# Review of minibinder variants against a Colletotrichum integral membrane protein

The target is an integral membrane protein from Colletotrichum, possibly a single domain of it.

Target sequence: MLGRIFLTLDGVMLLFGAYLADWNETHIYNPRWPPHAKFHNAQTMTLSLILGVATLFFTWRSNASAQMAKDSLRTAGFLGSIYWAAGLASALYPGTSGLDPEFGGPGFPQKHLFTAAIGLALTGSYLEGGF

Starting binder: GVLAKVLAAALLIKLLKIFIKILEKKLKKAKAKIAYKKKNGAPSVENDIKSAESIKLQLRVIKAALKATKKLLKALEKEYRRLYRANGGKPPPP

The predicted pose of the binder on its target:
């Protein structure tokens, strides 16, 4: 049960967190951003939403067997981690920064949240027998 | 089982309430920023207004999700009580 609580918290963060963080003047309504950059930001927010739905689905769906339940929770842990892992990987690409200069950048303070969310998802899956 | 779904719905309700509180704080700050900029003759507030409108939309969606989840919890609790009675007044199997 504890592991499902962790996966649920992660899934809710994926559902709403990207929109809370980005659908404002710092991203989507940022006049310094060209339209195509905003397009990819919208893609990122939408992908987070989809992964949140998928994480919650595999966390709580009914399973016909113990093996299906194990596979379902393993899948939830994976789907609940990849958004945050992609966020960490973004720092490895040329010309990127976690913050624009007008908001205190360059820098990447979100890395701590992304790392914690991966830990939340994988620990949640592990505690429910996904690994 | 039905009990696990009851607990999931209850957890989701708590998390949705937390997100609502966060968004309400952000909306209050966004409205104050718009009022300050208008009072001080700022050259543009259009993007701040769009940001505040997006927060209002997010609140409407999350509040609707909260309402739907509360209805779902009531239905699940009713079904659990039915199964409990059908199982001789004992917790049904998971």
């Amino acid at each position: 049960m504890l592991g499902r609580i962790f996966l649920t918290l992660d899934g809710v963060m994926l559902l709403f967190g990207a929109y809370l963080a980005d659908w404002n003047e710092t991203h989507i309504y940022n006049p310094r951003w060209p339209p195509h950059a905003k397009f990819h930001n919208a893609q990122t927010m939408t992908l987070s939403l989809i992964l949140g739905v998928a994480t919650l689905f595999f966390t709580w769906r009914s399973n016909a067997s113990a093996q299906m339940a194990k596979d379902s929770l393993r899948t939830a842990g994976f789907l609940g981690s990849i958004y945050w892992a992609a966020g960490l990987a973004s720092a490895l690409y040329p010309g990127t920064s976690g913050l624009d200069p007008e908001f205190g950048g360059p820098g990447f303070p979100q890395k701590h949240l992304f790392t914690a969310a991966i830990g939340l998802a994988l620990t949640g899956s592990y505690l429910e027998g996904g690994f | 089982g039905v009990l696990a779904k009851v607990l999931a719905a209850a957890l989701l309700i708590k998390l949705l309430k937390i997100f609502i509180k966060i968004l309400e704080k952000k909306l209050k700050k966004a409205k104050a920023k718009i009022a300050y900029k208008k009072k001080n003759g700022a050259p543009s507030v259009e993007n701040d207004i769009k940001s505040a409108e997006s927060i209002k939309l997010q609140l409407r969606v999350i509040k609707a999700a909260l309402k739907a989840t509360k209805k779902l919890l009531k239905a699940l609790e009713k079904e659990y009580r039915r199964l409990y009675r059908a199982n001789g007044g004992k917790p049904p199997p998971p």

Nothing here is measured in an assay; every structure and effect on binding is a model's prediction.

## Design 1: S54N

In the S54N mutant, predicted target binding is greatly diminished. Binder S54, in helix 2, rests against target W23 and hydrogen-bonds to its backbone. With asparagine, the model cannot place the binder reliably, which suggests that this close approach leaves little room for a longer side chain.

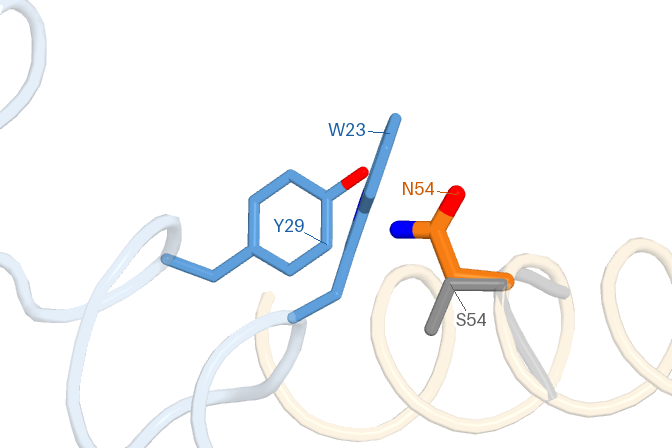
S54N overlaid on the earlier pose, with the old side chain in gray, the new one in orange and target W23 and Y29 in blue. In every panel, a dashed line is a polar contact in that particular model; the text follows the consensus of the predictions, so the two can differ.

## Design 2: K26I

If the binder undergoes K26I, its complex is expected to form far less readily. Binder K26, in helix 1, lies against target L20 and hydrogen-bonds to its backbone. Isoleucine has neither lysine's reach nor its amine, which may be why no dependable binding mode emerges.

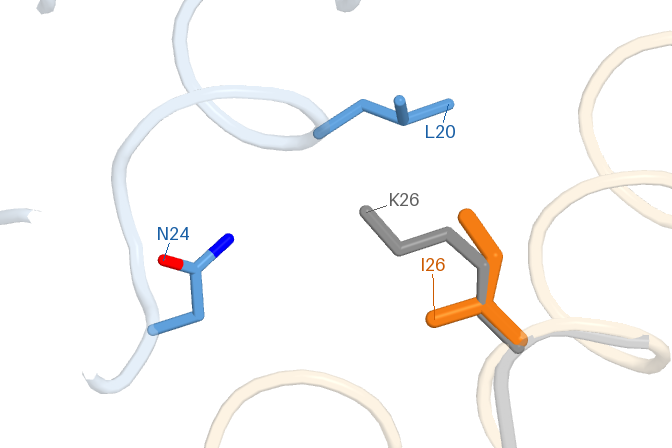
K26I overlaid on the earlier pose, beside target L20 and N24.

## Design 3: D48T

The modelled grip of the D48T variant tightens, and it becomes the current lead. Binder D48, in helix 2, holds a negative charge near target E25. Threonine instead touches E25 and hydrogen-bonds to it, and binder K37 gains a salt bridge to the same glutamate. Relief of charge repulsion is the likely benefit, although packing also shifts along helix 1.

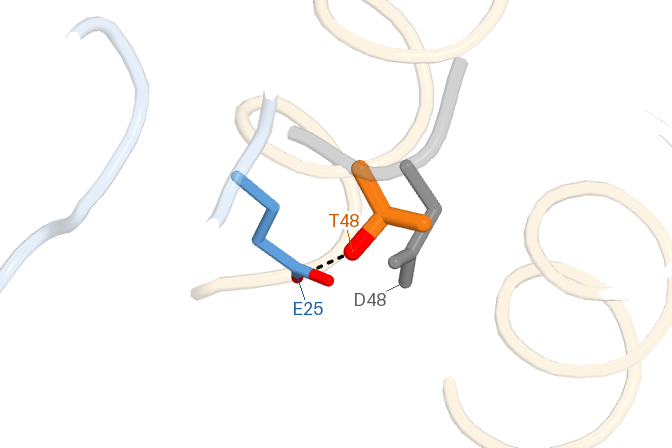
D48T beside target E25.

## Design 4: I62W

With I62W in place, predicted binding falls sharply. Binder I62, in helix 2, sits against target F16, whereas the tryptophan variant has no convincing bound arrangement. The indole ring is probably too bulky for this site.

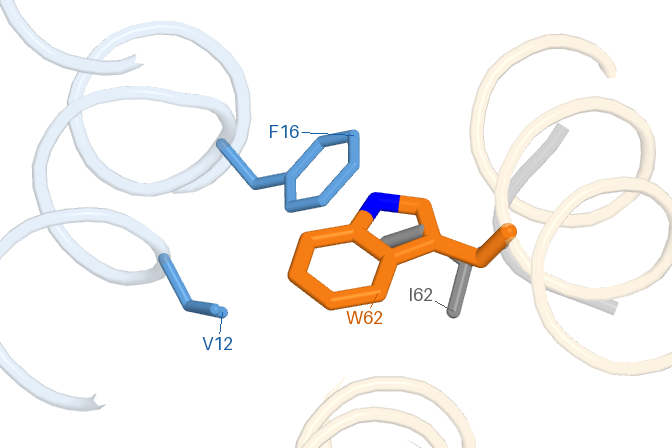
I62W with target V12 and F16.

## Design 5: S44H

Here S44H raises predicted binding, and the edit joins D48T in the current lead. Binder S44, in a loop, only grazes target E25 and P31. Histidine settles against P31, and this ring-to-ring contact plausibly accounts for the gain, even though binder K26 loses its hydrogen bond to target L20.

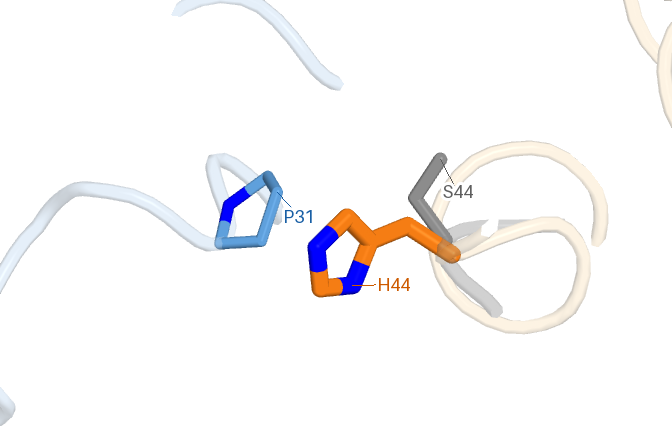
S44H beside target P31.

## Design 6: A8W

The A8W mutant shows diminished binding in the model. Binder A8, in helix 1, just brushes target I5 and W60. Tryptophan makes fuller contact with target T8 and W60, but binder K5 leaves target W60 and binder L7 leaves target I5. The large ring seems to gain its contacts at its neighbours' expense.

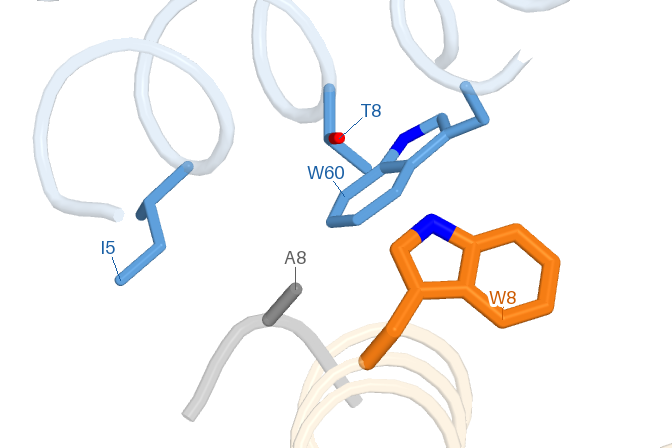
A8W with target I5, T8 and W60.

## Design 7: I62Y

If the binder takes I62Y, the complex is predicted to form less readily. Tyrosine keeps isoleucine's contact with target F16 and adds a hydrogen bond to its backbone. Other contacts appear along helix 1, while binder L7 loses target I5. These mostly favorable-looking changes do not explain the decline.

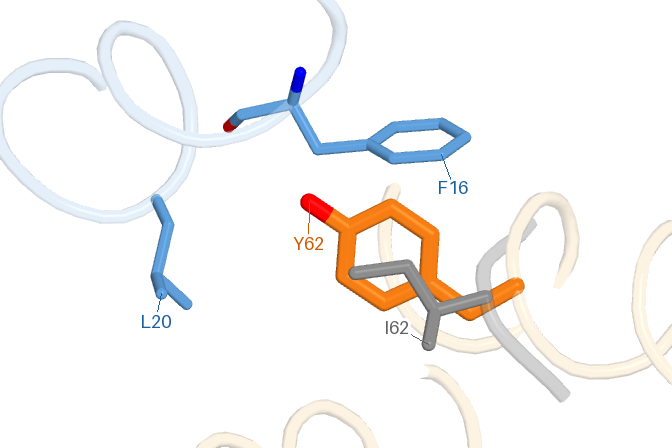
I62Y with target F16 and L20.

## Design 8: I62F

The computed grip of the I62F variant loosens. Phenylalanine reaches target L20 as well as F16, but despite gains elsewhere, binder L16, I22 and Q58 lose their packing against target F16, L20 and Y19, respectively. All three aromatic replacements trail isoleucine, suggesting that a compact aliphatic side chain fits better here.

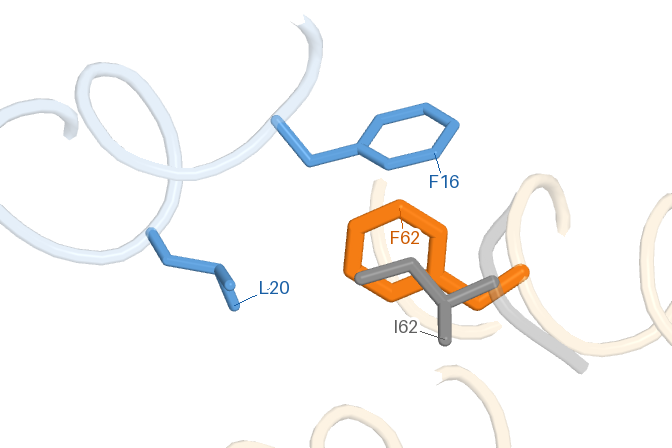
I62F with target F16 and L20.

## Design 9: K56E

With K56E in place, predicted binding stays about level, and the edit is not kept. Neither lysine nor glutamate at this helix 2 position makes lasting contact with the target, which probably explains why reversing the charge matters so little.

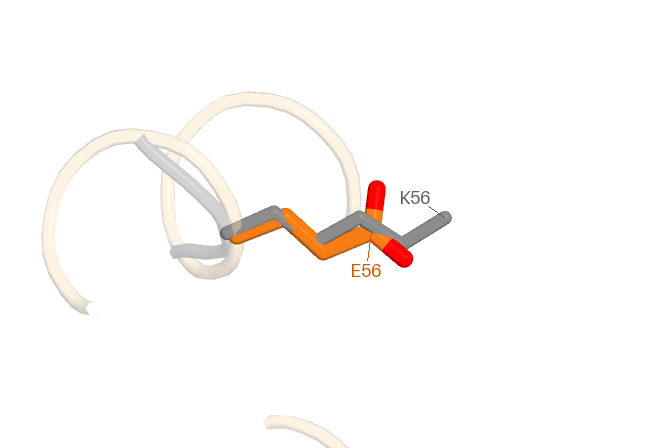
K56E, with no target residue near enough to draw.

## Design 10: L3F

Here L3F keeps modelled binding roughly steady, leaving the current lead unchanged. Near the start of helix 1, leucine and phenylalanine both lean on target M1. Either hydrophobic side chain appears sufficient.

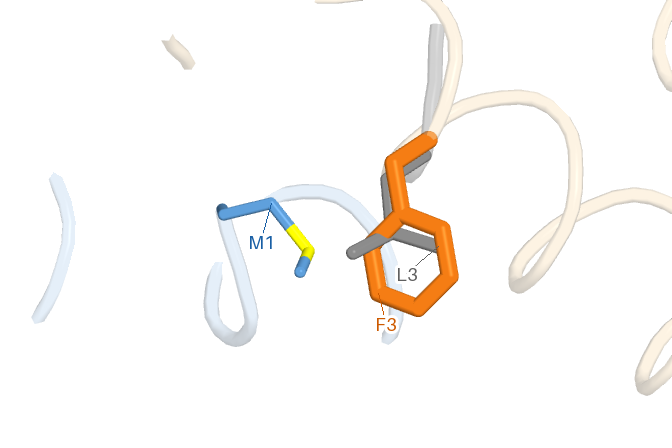
L3F beside target M1.

## Design 11: K50S

For the K50S mutant, expected binding is severely diminished. Binder K50, in helix 2, lies against target Y29, and with serine the model finds no trustworthy placement. Lysine's long hydrocarbon stem probably offers the tyrosine a surface that serine is too short to supply.

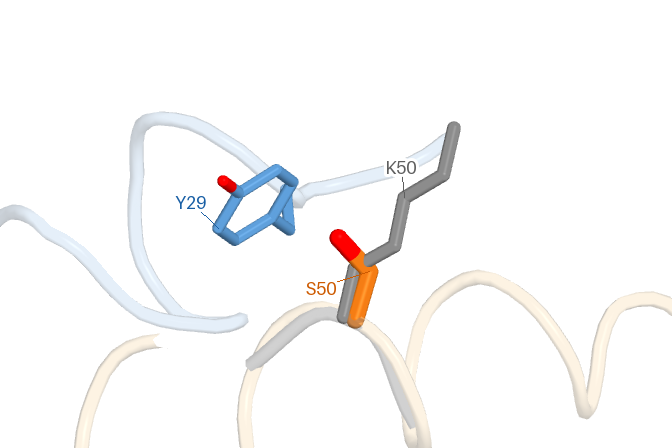
K50S overlaid on the earlier pose, beside target Y29.

## Design 12: F19V

If the binder undergoes F19V, the modelled complex forms less readily. Binder F19, in helix 1, covers target F16 and L20, while valine only skims L20. Contacts also rearrange nearer the start of the helix. Valine is likely too small to fill this part of the hydrophobic interface.

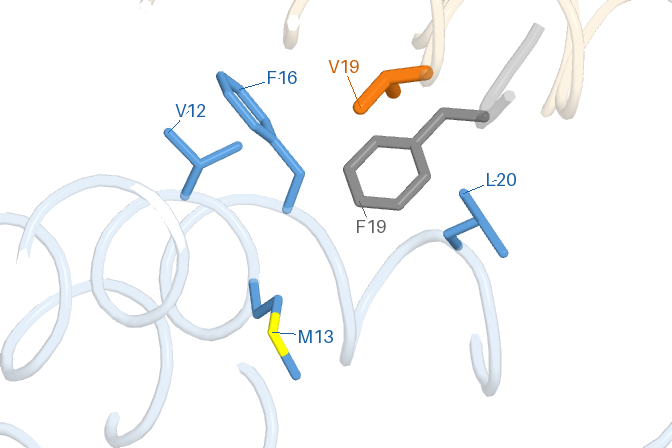
F19V with target V12, M13, F16 and L20.

## Design 13: Y80E

The predicted grip of the Y80E variant neither tightens nor loosens appreciably, so the current lead stands. This helix 2 position has no stable target contact with either side chain, consistent with its tolerance of very different chemistry.

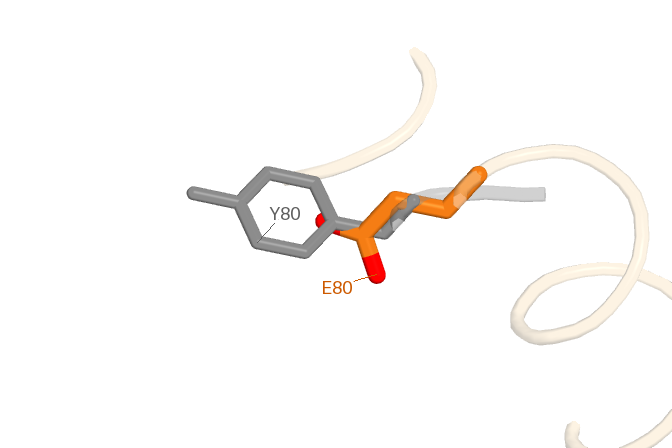
Y80E, with no target residue close enough to show.

## Design 14: L11A

With L11A in place, computed binding rises, and the edit is carried into the current lead. Alanine retains leucine's contact with target L9, and binder L15, a turn further along helix 1, now meets L9 too. The smaller side chain may let the helix seat more closely.

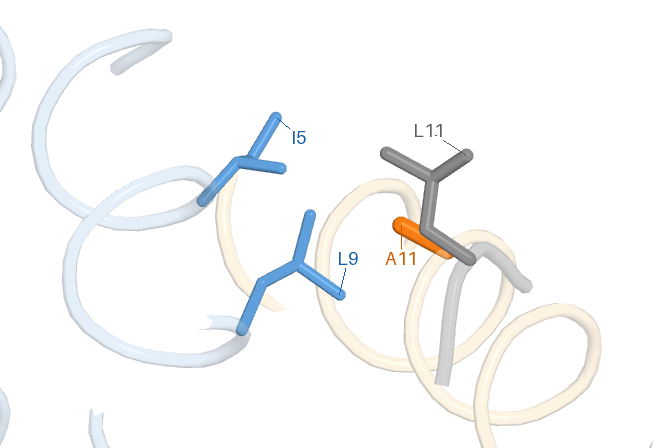
L11A with target I5 and L9.

## Design 15: K26A

Here K26A lowers predicted binding steeply. In the current lead, binder K26 makes only glancing contact with target L20 and N24, and alanine holds no steady contact. Binder A11, F19 and N47 also lose target L9, M13 and P31, respectively. Together with K26I, this suggests that lysine supports the overall binding geometry, though its own light contacts do not explain so large a drop.

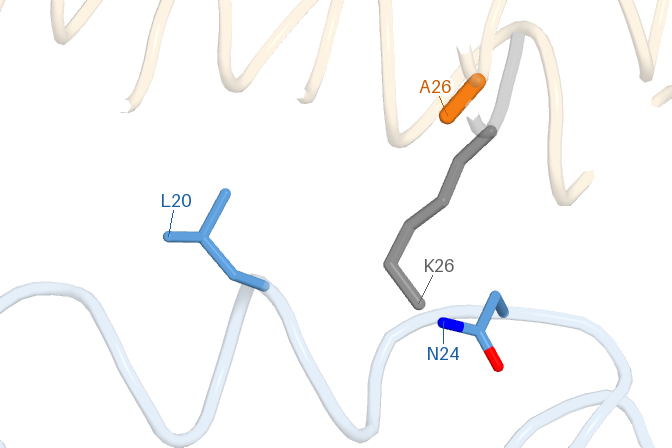
K26A with target L20 and N24.

## Design 16: S51D

In the S51D mutant, modelled binding is strongly diminished. Binder S51, in helix 2, nestles against target N24 and E25 and hydrogen-bonds to the E25 backbone. The aspartate variant cannot be positioned with confidence. A larger, negative side chain probably crowds this loop and repels E25.

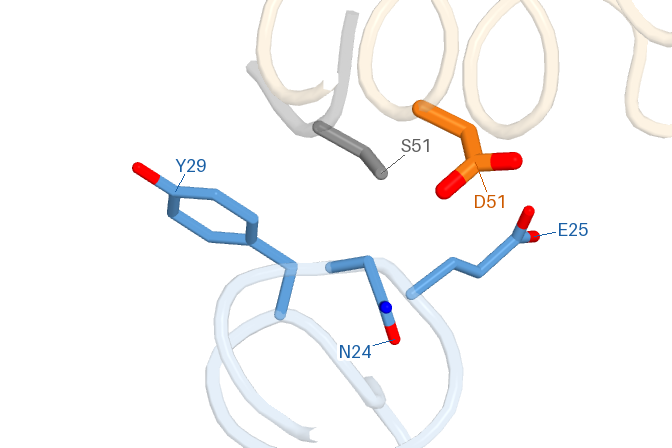
S51D overlaid on the earlier pose, with target N24, E25 and Y29.

## Design 17: V61I

If the binder takes V61I, the complex is expected to form about as readily, and the edit is left out. Both side chains at this helix 2 position scarcely reach target F16, so the extra carbon seems to add little.

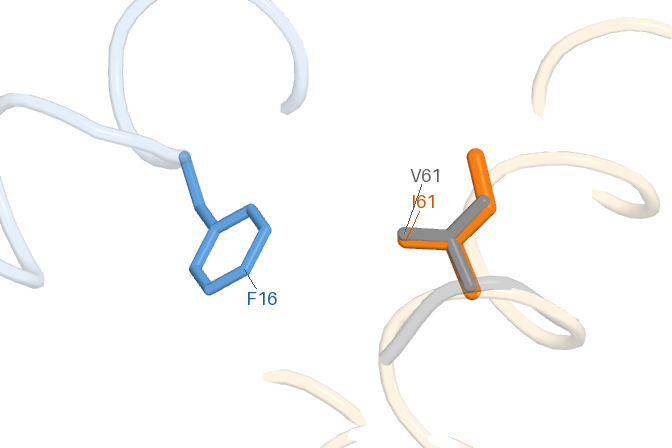
V61I beside target F16.

## Design 18: L12V

The predicted grip of the L12V variant tightens, making it the current lead. Binder position 12, in helix 1, contacts target V12 before and after the edit, and binder A8 now meets target T8. As with L11A, trimming a side chain may bring the helices closer.

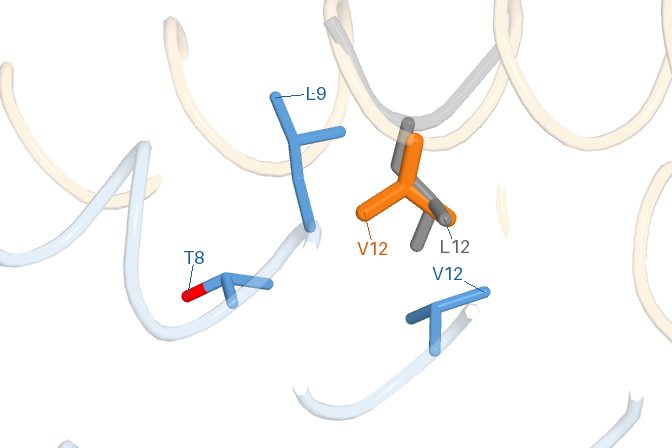
Binder edit L12V with target T8, L9 and V12.

## Design 19: A4I

With A4I in place, computed binding stays roughly level, and the edit is not kept. Binder A4, in helix 1, touches target M1 and W60, and isoleucine extends this to target R4 and I5. Binder N47 gains packing against target Y29, while binder A8 loses target T8. The gains and the loss may offset each other.

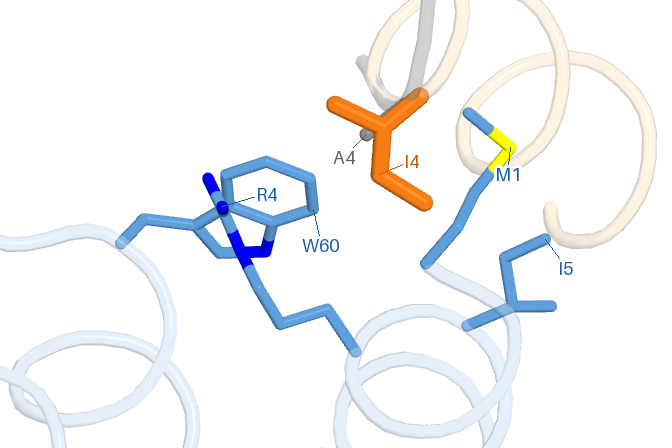
A4I with target M1, R4, I5 and W60.

## The final design

Design 18 is the best overall. It carries L11A, L12V, S44H and D48T, has a confidently modelled interface, and is predicted to bind far better than the starting binder.

Final binder: GVLAKVLAAAAVIKLLKIFIKILEKKLKKAKAKIAYKKKNGAPHVENTIKSAESIKLQLRVIKAALKATKKLLKALEKEYRRLYRANGGKPPPP

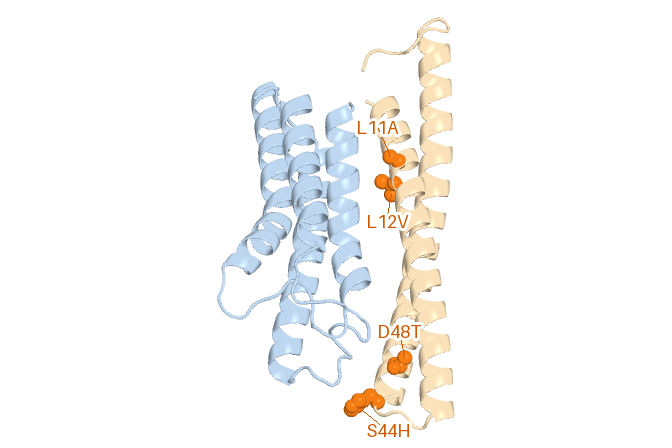
The whole final complex, with the target in pale blue, the binder in pale orange and side chains that differ from the start as orange spheres.

## What this target wants from a binder

Along the target's helical surface, the predictions favor hydrophobic side chains of the right size. Small residues do better at binder positions 8, 11 and 12, facing target T8, L9 and V12. Around target M13, F16 and L20, the binder needs more coverage, supplied by F19 alongside L16, I22, L23 and I62. The models disfavor tryptophan at binder position 8, valine at 19 and aromatic rings at 62.

At the target loop from W23 to P31, the predictions favor small hydroxyl side chains at binder positions 48, 51 and 54, histidine at 44 and a long lysine at 50. Binder N47 and Q58 add hydrogen bonds to the target backbone, while binder K33 and K37 form salt bridges with target E25, though no edit tests these four. Acidic residues near E25 are best avoided, and binder K26 is worth keeping despite its light contact.

The edits at binder positions 3, 4, 56, 61 and 80 leave predicted binding about the same. Across the interface, the models favor close fit and compatible charge over added bulk.